# Designing a minibinder against Immunity protein 42

How can a small protein cover a surface where acidic groups lie beside aliphatic and aromatic side chains? Burying nonpolar groups is usually favorable, but stripping water from a carboxylate is costly. This site on Immunity protein 42 from Flavobacteriaceae, built mostly from loops with a stretch of helix, presents both kinds of chemistry.

Target sequence: MIVGNKKSFAVEFTQSESNPKMGYGKVWIQNEFYGTKEDLIYFQGYLISLLDELINTKEIDFEFEKLSDSELFECFENKPNRDDYLIRGATFTDDFIAYGFEKNGDVNLIWKIRNDKEILFSDLIDYETEIKFCHTEKLEIENIKSELQEKNSL

Starting binder, 69 residues: PDIIVEVKDPAIRERIRARVEAVARPELIVLVKERRDHYRLAVLDGDRLHDYIVPRDQPDQIADLVARV

Structure prediction before any mutation:
């Protein structure tokens, strides 16, 4: 099931038949997906919590528009307060390193797949190793979260 | 309790399940996931999620953590 639009922001998920509060899910931002749909999760504490992390990102405190994606990622990696921008996620996002920030009502996510451990999930084996940098409106994430909770009982 | 143990070795899986079942309050949902060098333990108590990293060589800590929730 998909709630939202993959071209901007969407949540793709499948509820477990035995417990609809659990299942599999990932997010889509600008046609790129973040997370694996092969890890069993509790939706409220994992998937909804991730949406809350994205909604609550801090405003960026430096100019980034002239930086390449790799330069921007390195800026976050070396930032003294990098933990303020780190997107922690949950088990279904453990294979990624990600930073999030707000600018002008947009939530920005910059991430890469980790190469320092074995990939356990088949949907991530061929995942591109390049830095990914995407954005979407905060309001769109908020609306998707509300739809998931109200119409899908997540 | 609802206990899900995703561990490849059946002996370790059943040891973890049995020990968790012995200590978990009936309302808990417990999810144990095996990773290369650790276990991820999620304990759901109503709406409260407790998430732990347990060293791979110390699986007995799993039940200890569940008991303290």
């Amino acid at each position: 099931m998909i709630v939202g639009n993959k071209k901007s922001f969407a949540v793709e998920f499948t509820q477990s038949e035995s417990n609809p509060k659990m299942g599999y899910g990932k997010v889509w931002i600008q046609n790129e997906f973040y997370g694996t749909k092969e890890d069993l999760i509790y939706f409220q504490g994992y998937l909804i919590s991730l949406l809350d992390e994205l909604i609550n990102t801090k405003e960026i405190d430096f100019e980034f528009e002239k930086l390449s994606d790799s330069e921007l990622f390195e800026c976050f990696e070396n930032k003294p307060n990098r933990d303020d921008y780190l997107i922690r996620g949950a088990t279904f996002t453990d294979d990624f390193i990600a930073y999030g920030f707000e600018k002008n009502g947009d939530v920005n996510l910059i991430w890469k797949i980790r190469n320092d451990k074995e990939i356990l999930f088949s949907d991530l084996i061929d995942y591109e190793t390049e830095i990914k940098f995407c954005h979407t409106e905060k309001l769109e994430i908020e609306n998707i979260k509300s739809e998931l909770q109200e119409k899908n009982s997540l | 309790p609802d206990i899900i143990v995703e561990v490849k070795d059946p002996a370790i899986r059943e040891r973890i399940r049995a020990r968790v079942e012995a200590v978990a309050r009936p309302e808990l949902i417990v999810l144990v996931k095996e990773r290369r060098d650790h276990y991820r333990l999620a304990v759901l108590d109503g709406d409260r999620l407790h998430d732990y990293i347990v060293p791979r060589d110390q699986p007995d800590q799993i039940a200890d953590l569940v008991a303290r929730v």

All structures and binding effects here are computational estimates, which only experiments could confirm.

The binder faces the target mainly with its strands. Each mutant is made from and compared with the reference, the best design so far. Replacements are always in the binder, and target residues are identified as such.

## Ala42→Gly

Ala42→Gly, in the third strand, is predicted to be very helpful. Both alanine and glycine only graze target Tyr46, while binder Asp47 gains packing against target Gln44. Removing the methyl group may let the sheet settle closer, although the contacts hardly explain so large a gain. This mutant becomes the reference.

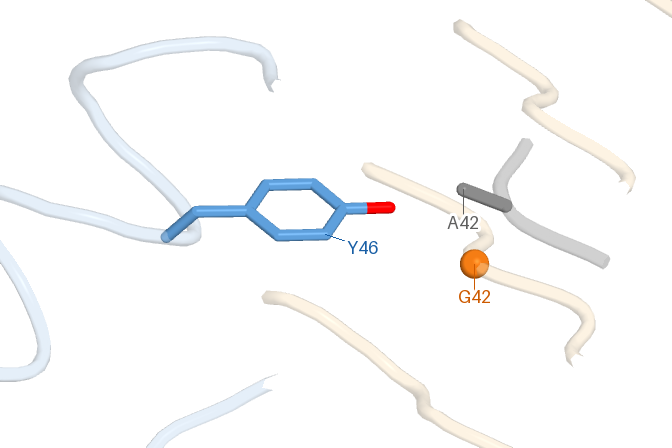
Ala42→Gly beside target Tyr46, with the old side chain in gray, the new in orange and target residues in blue. These views use one predicted model apiece and draw its polar contacts as dashes; the description keeps to bonds found in a majority of the models.

## Arg35→Tyr, Arg36→His and Gly42→Met

Together, Arg35→Tyr, Arg36→His and Gly42→Met are predicted to be very harmful. In the reference, loop residues Arg35 and Arg36 form salt bridges with target Asp39 and Glu118, respectively. The mutant cannot be placed reliably on the target. Lost positive charge and crowding by methionine near target Tyr46 are both plausible causes.

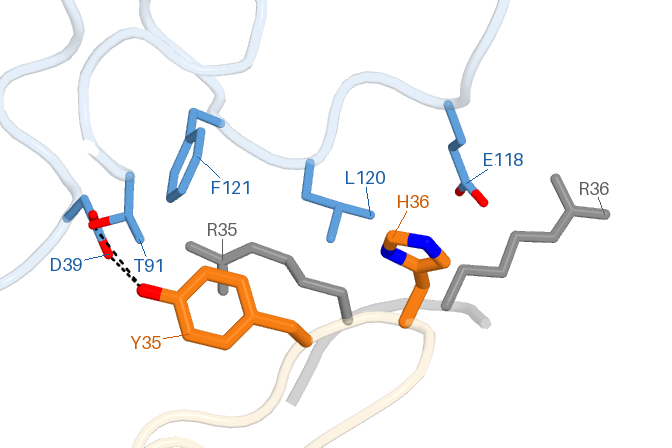
Arg35→Tyr and Arg36→His with target Asp39, Glu118, Leu120 and Phe121.

## Ile4→Ala, Leu31→Arg and Leu49→Ile

Severe harm is predicted for Ile4→Ala, Leu31→Arg and Leu49→Ile, which leave the binding geometry uncertain. In the reference sheet, Ile4 rests on target Met22 and Leu40, Leu31 brushes target Leu40, Ile41, Tyr42 and Tyr46, and Leu49 covers target Gly45 and Tyr46. Shrinking, charging or reshaping these side chains could each spoil a largely nonpolar fit.

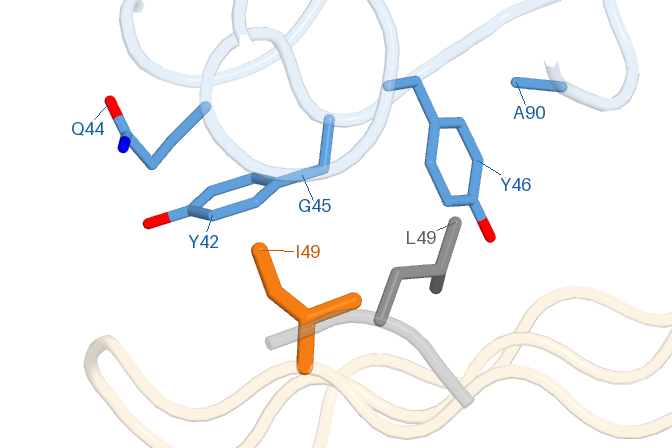
Leu49→Ile near target Tyr42, Gly45 and Tyr46.

## Gly42→Ala, Leu49→Ile and Tyr52→Phe

The mutant carrying Gly42→Ala, Leu49→Ile and Tyr52→Phe is predicted to be strongly harmful to binding. No dependable complex emerges. Alanine undoes the earlier helpful replacement, and isoleucine shifts the branch point of the side chain lying on target Gly45 and Tyr46. Tyr52, in the fourth strand, has no consistent target contact to lose. Their separate effects are unresolved.

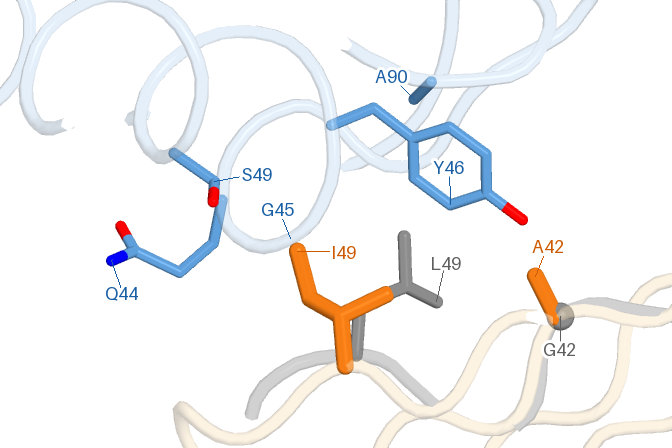
Leu49→Ile and Gly42→Ala, overlaid on the reference pose, near target Gly45, Tyr46 and Ser49.

## Lys33→Ser and Asp47→Ser

Pairing Lys33→Ser with Asp47→Ser is predicted to be very harmful. From the second strand, Lys33 lies against target Asp39 and Thr91, forms a salt bridge with the former, and hydrogen-bonds to the latter and to the backbone of target Leu40. Ser33 scarcely reaches target Asp39, and loop residue Ser47 keeps only faint contact with target Gln44. Binder Leu31 gains packing on target Tyr46 as Leu49 loses it on target Gly45. The lost lysine network seems the likeliest cause.

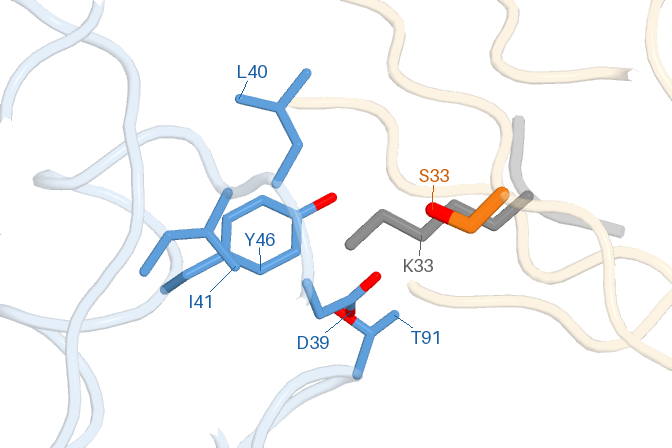
Lys33→Ser among target Asp39, Leu40 and Thr91.

## Glu6→Leu and Asp51→Val

Glu6→Leu with Asp51→Val is expected to do great harm. In the reference, Glu6 on the first strand sits near the like charge of target Asp39, and Asp51 on the fourth skims target Ala90 and Thr91. Removing a repulsion looks attractive, yet the mutant has no reliable docked arrangement. The contacts do not explain why.

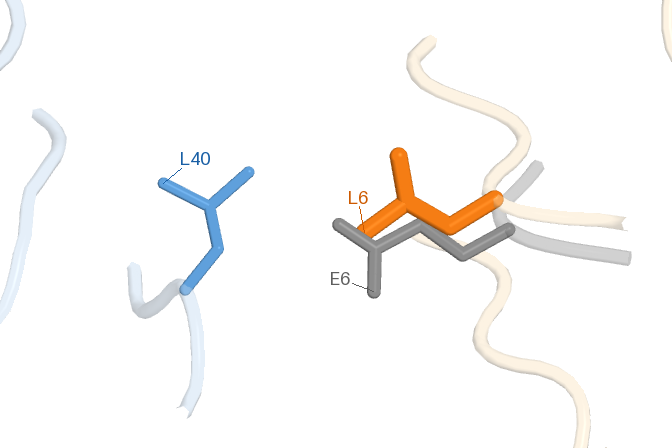
Glu6→Leu beside target Leu40.

## Ile12→Thr, Asp47→Ser and Arg56→Phe

The combination of Ile12→Thr, Asp47→Ser and Arg56→Phe is predicted to be helpful. Ser47 packs against target Gln44 as aspartate does. Positions 12, in the first helix, and 56, in a loop, make no lasting target contact before or after, and binder Lys33 loses its packing against target Thr91. Nothing here accounts for the gain, but the tolerance of Ser47 points to Ser33 as the earlier problem. All three replacements enter the reference.

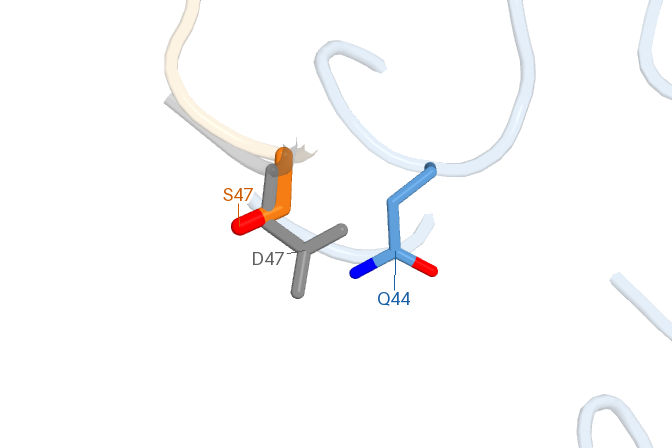
Asp47→Ser beside target Gln44.

## Lys33→Gln

On its own, Lys33→Gln is predicted to be very harmful. The mutant has no trustworthy placement. Glutamine can donate hydrogen bonds, but it is shorter than lysine and neutral, so it cannot reproduce the salt bridge to target Asp39. Charge, reach or both appear to matter.

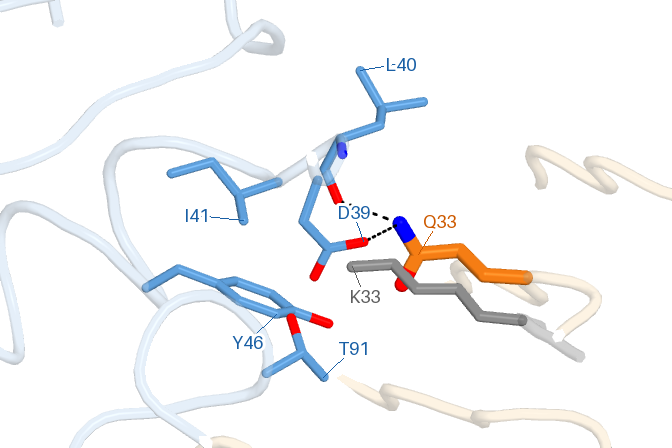
Lys33→Gln with target Asp39, Leu40 and Thr91.

## Asp2→Leu, Leu44→Thr and Asp51→Ser

Asp2→Leu, Leu44→Thr and Asp51→Ser are predicted to be harmful as a set. Position 2, in the first strand, trades a hydrogen bond to target Asn19 for packing against target Met22. Thr44, in the third, still meets target Tyr42, while Ser51 loses its light touch on the target. Binder Lys33 now packs against target Thr91 but no longer hydrogen-bonds to it, Leu49 gains target Ala90, and Ser47 loses its packing on target Gln44. The new packing may not repay the lost hydrogen bonds.

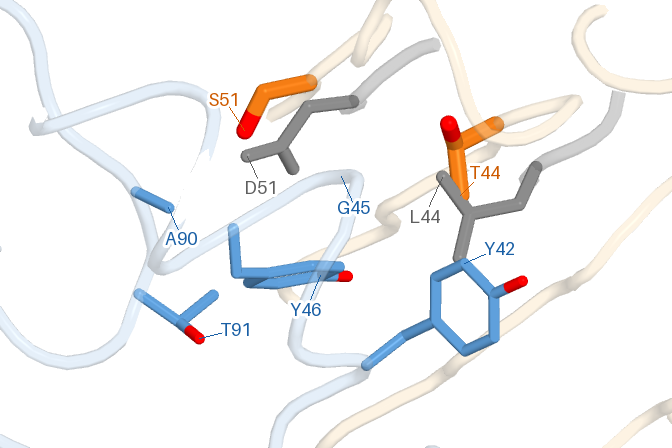
Leu44→Thr and Asp51→Ser with target Tyr42, Ala90 and Thr91.

## Lys33→Gln and Arg40→Ser

A large harmful effect is predicted for Lys33→Gln with Arg40→Ser. Gln33 hydrogen-bonds to target Asp39 and the backbone of target Leu40, but makes no salt bridge. Arg40, in the third strand, lies along target Thr91 and pairs with target Asp94, whereas serine only grazes that threonine. Binder Leu44 gains packing on target Gly45, but neutral contacts apparently cannot replace the charge pairs.

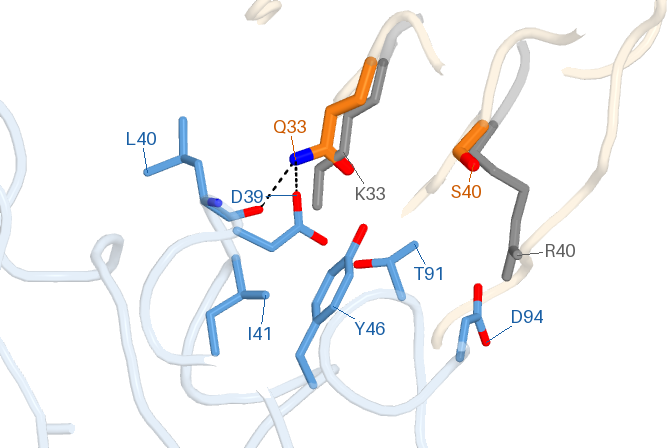
Lys33→Gln and Arg40→Ser with target Asp39, Leu40, Thr91 and Asp94.

## Lys33→Thr

Lys33→Thr is predicted to be strongly harmful. Threonine makes only glancing contact with target Asp39 and Leu40, and the lysine's salt bridge and hydrogen bonds are gone. Elsewhere, binder Leu44 gains packing against target Gly45 and Ser47 loses it against target Gln44. A hydroxyl so near the backbone probably cannot reach the lysine's partners.

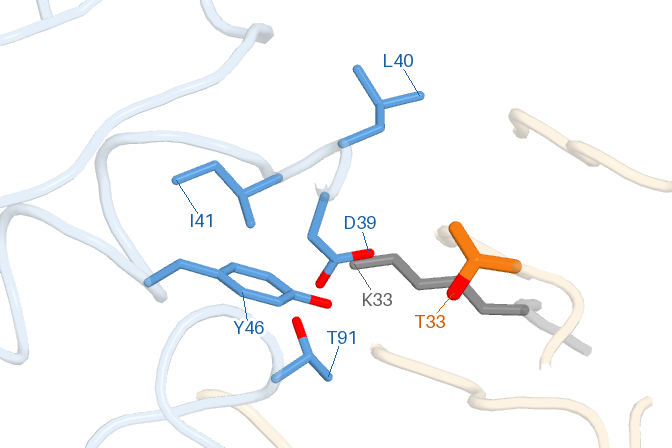
Lys33→Thr near target Asp39, Leu40 and Thr91.

## Ala18→Glu and Leu49→Val

Harm is predicted when Ala18→Glu accompanies Leu49→Val. Neither residue at helix position 18 steadily contacts the target, and valine still sits on target Gly45 and Tyr46. The shorter side chain may cover them less well, but the contacts do not settle the cause.

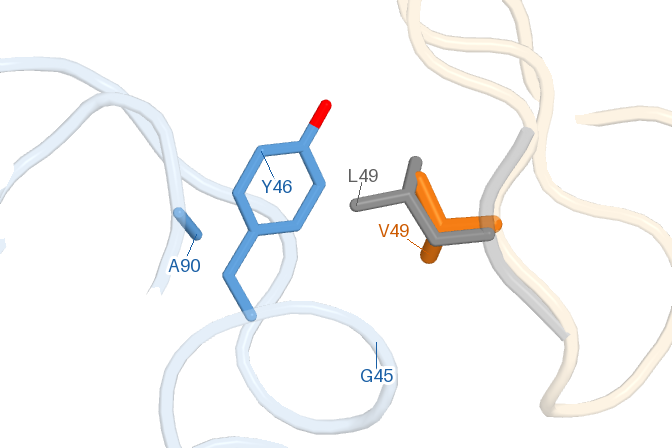
Leu49→Val with target Gly45, Tyr46 and Ala90.

## Arg35→Tyr and Asp51→Ser

Arg35→Tyr plus Asp51→Ser is predicted to be very harmful, with no well-defined complex. Tyrosine cannot keep the salt bridge to target Asp39, which seems a greater loss than the marginal contact of Asp51 with target Ala90 and Thr91. Still, both replacements appear in earlier harmful mutants, and neither is isolated.

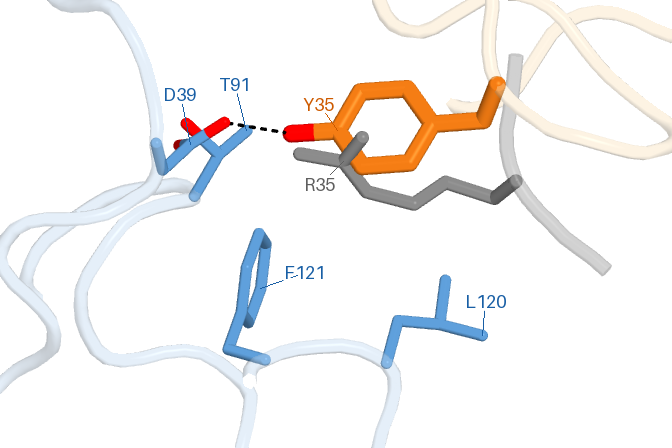
Arg35→Tyr with target Asp39, Thr91, Leu120 and Phe121.

## Glu6→Ile and Gly46→Phe

For Glu6→Ile with Gly46→Phe, the predicted effect is very harmful. In the current reference, Glu6 leans on target Leu40, and loop residue Gly46 has no regular target partner. The mutant's position on the target is uncertain. Isoleucine may fit poorly, or the loop may need glycine's backbone freedom.

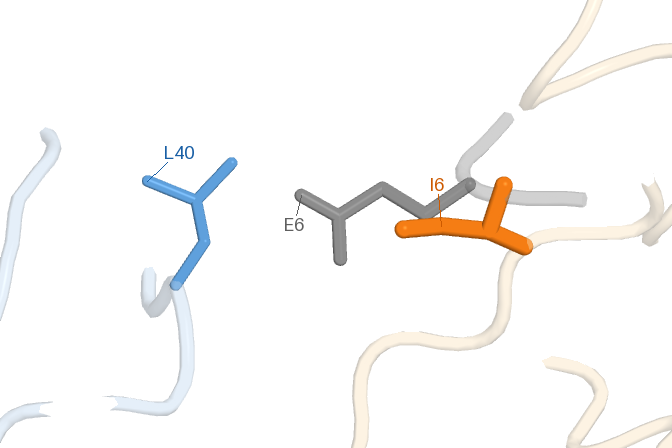
Glu6→Ile, overlaid on the reference pose, beside target Leu40.

## Asp2→Val and Leu28→Gly

Asp2→Val with Leu28→Gly is predicted to be helpful. Val2 gives up the hydrogen bond to target Asn19 and only brushes that residue and target Met22. Loop position 28 has no persistent target contact either way. Binder Glu6 loses its packing on target Leu40 and again lies near target Asp39. These contacts leave the improvement unexplained. Both replacements are carried forward.

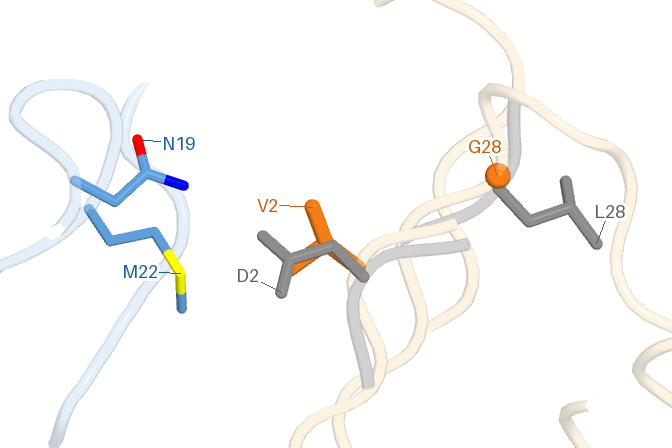
Asp2→Val and Leu28→Gly with target Asn19 and Met22.

## Lys33→Met

The single replacement Lys33→Met is predicted to be very harmful, and yields no credible bound arrangement. Methionine resembles lysine's long, flexible stem but lacks the ammonium group that engages target Asp39, Leu40 and Thr91. Shape alone therefore seems insufficient.

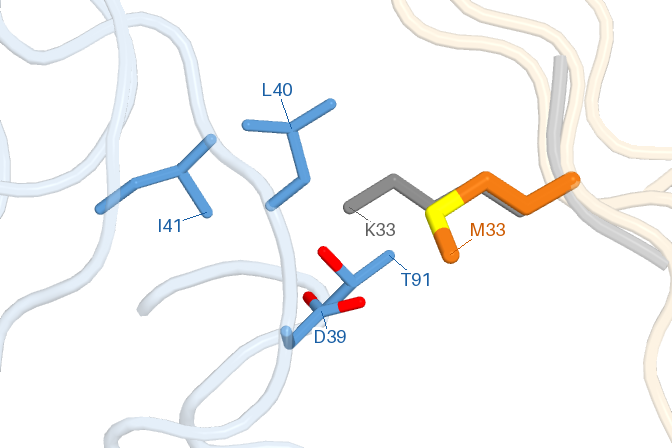
Lys33→Met, overlaid on the reference pose, with target Asp39, Leu40, Ile41 and Thr91.

## The final design

The best design carries Asp2→Val, Ile12→Thr, Leu28→Gly, Ala42→Gly, Asp47→Ser and Arg56→Phe. It is predicted to be far better than the start, and its interface is modelled with confidence.

Final sequence: PVIIVEVKDPATRERIRARVEAVARPEGIVLVKERRDHYRLGVLDGSRLHDYIVPFDQPDQIADLVARV

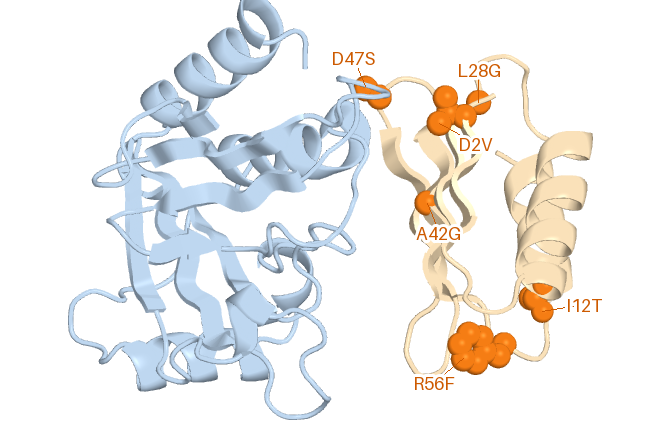
The final complex, with the target in pale blue, the binder in pale orange and side chains that differ from the start as orange spheres.

## What this target wants

The predictions favor long, positive side chains facing the target's acidic loops. The clearest case is Lys33, which links target Asp39, Thr91 and the Leu40 backbone: glutamine, threonine and methionine are each predicted to be very harmful there. Arg35 and Arg40 pair with target Asp39 and Asp94, and Arg36 rests on target Glu118 and Leu120, although support for these arginines comes only from combined replacements.

Alongside the charges, the models favor nonpolar packing: Ile4 on target Met22, Ile29 and Leu44 on target Tyr42, Leu31 on target Met22, Ile41 and Tyr46, and Leu49 on target Gly45 and Tyr46. Glycine is preferred at binder position 42, perhaps because it leaves room for target Tyr46.

The predictions argue against neutralizing position 33 or enlarging position 42. More tentatively, they disfavor charge at 31, β-branched side chains at 49 and aliphatic residues at 6.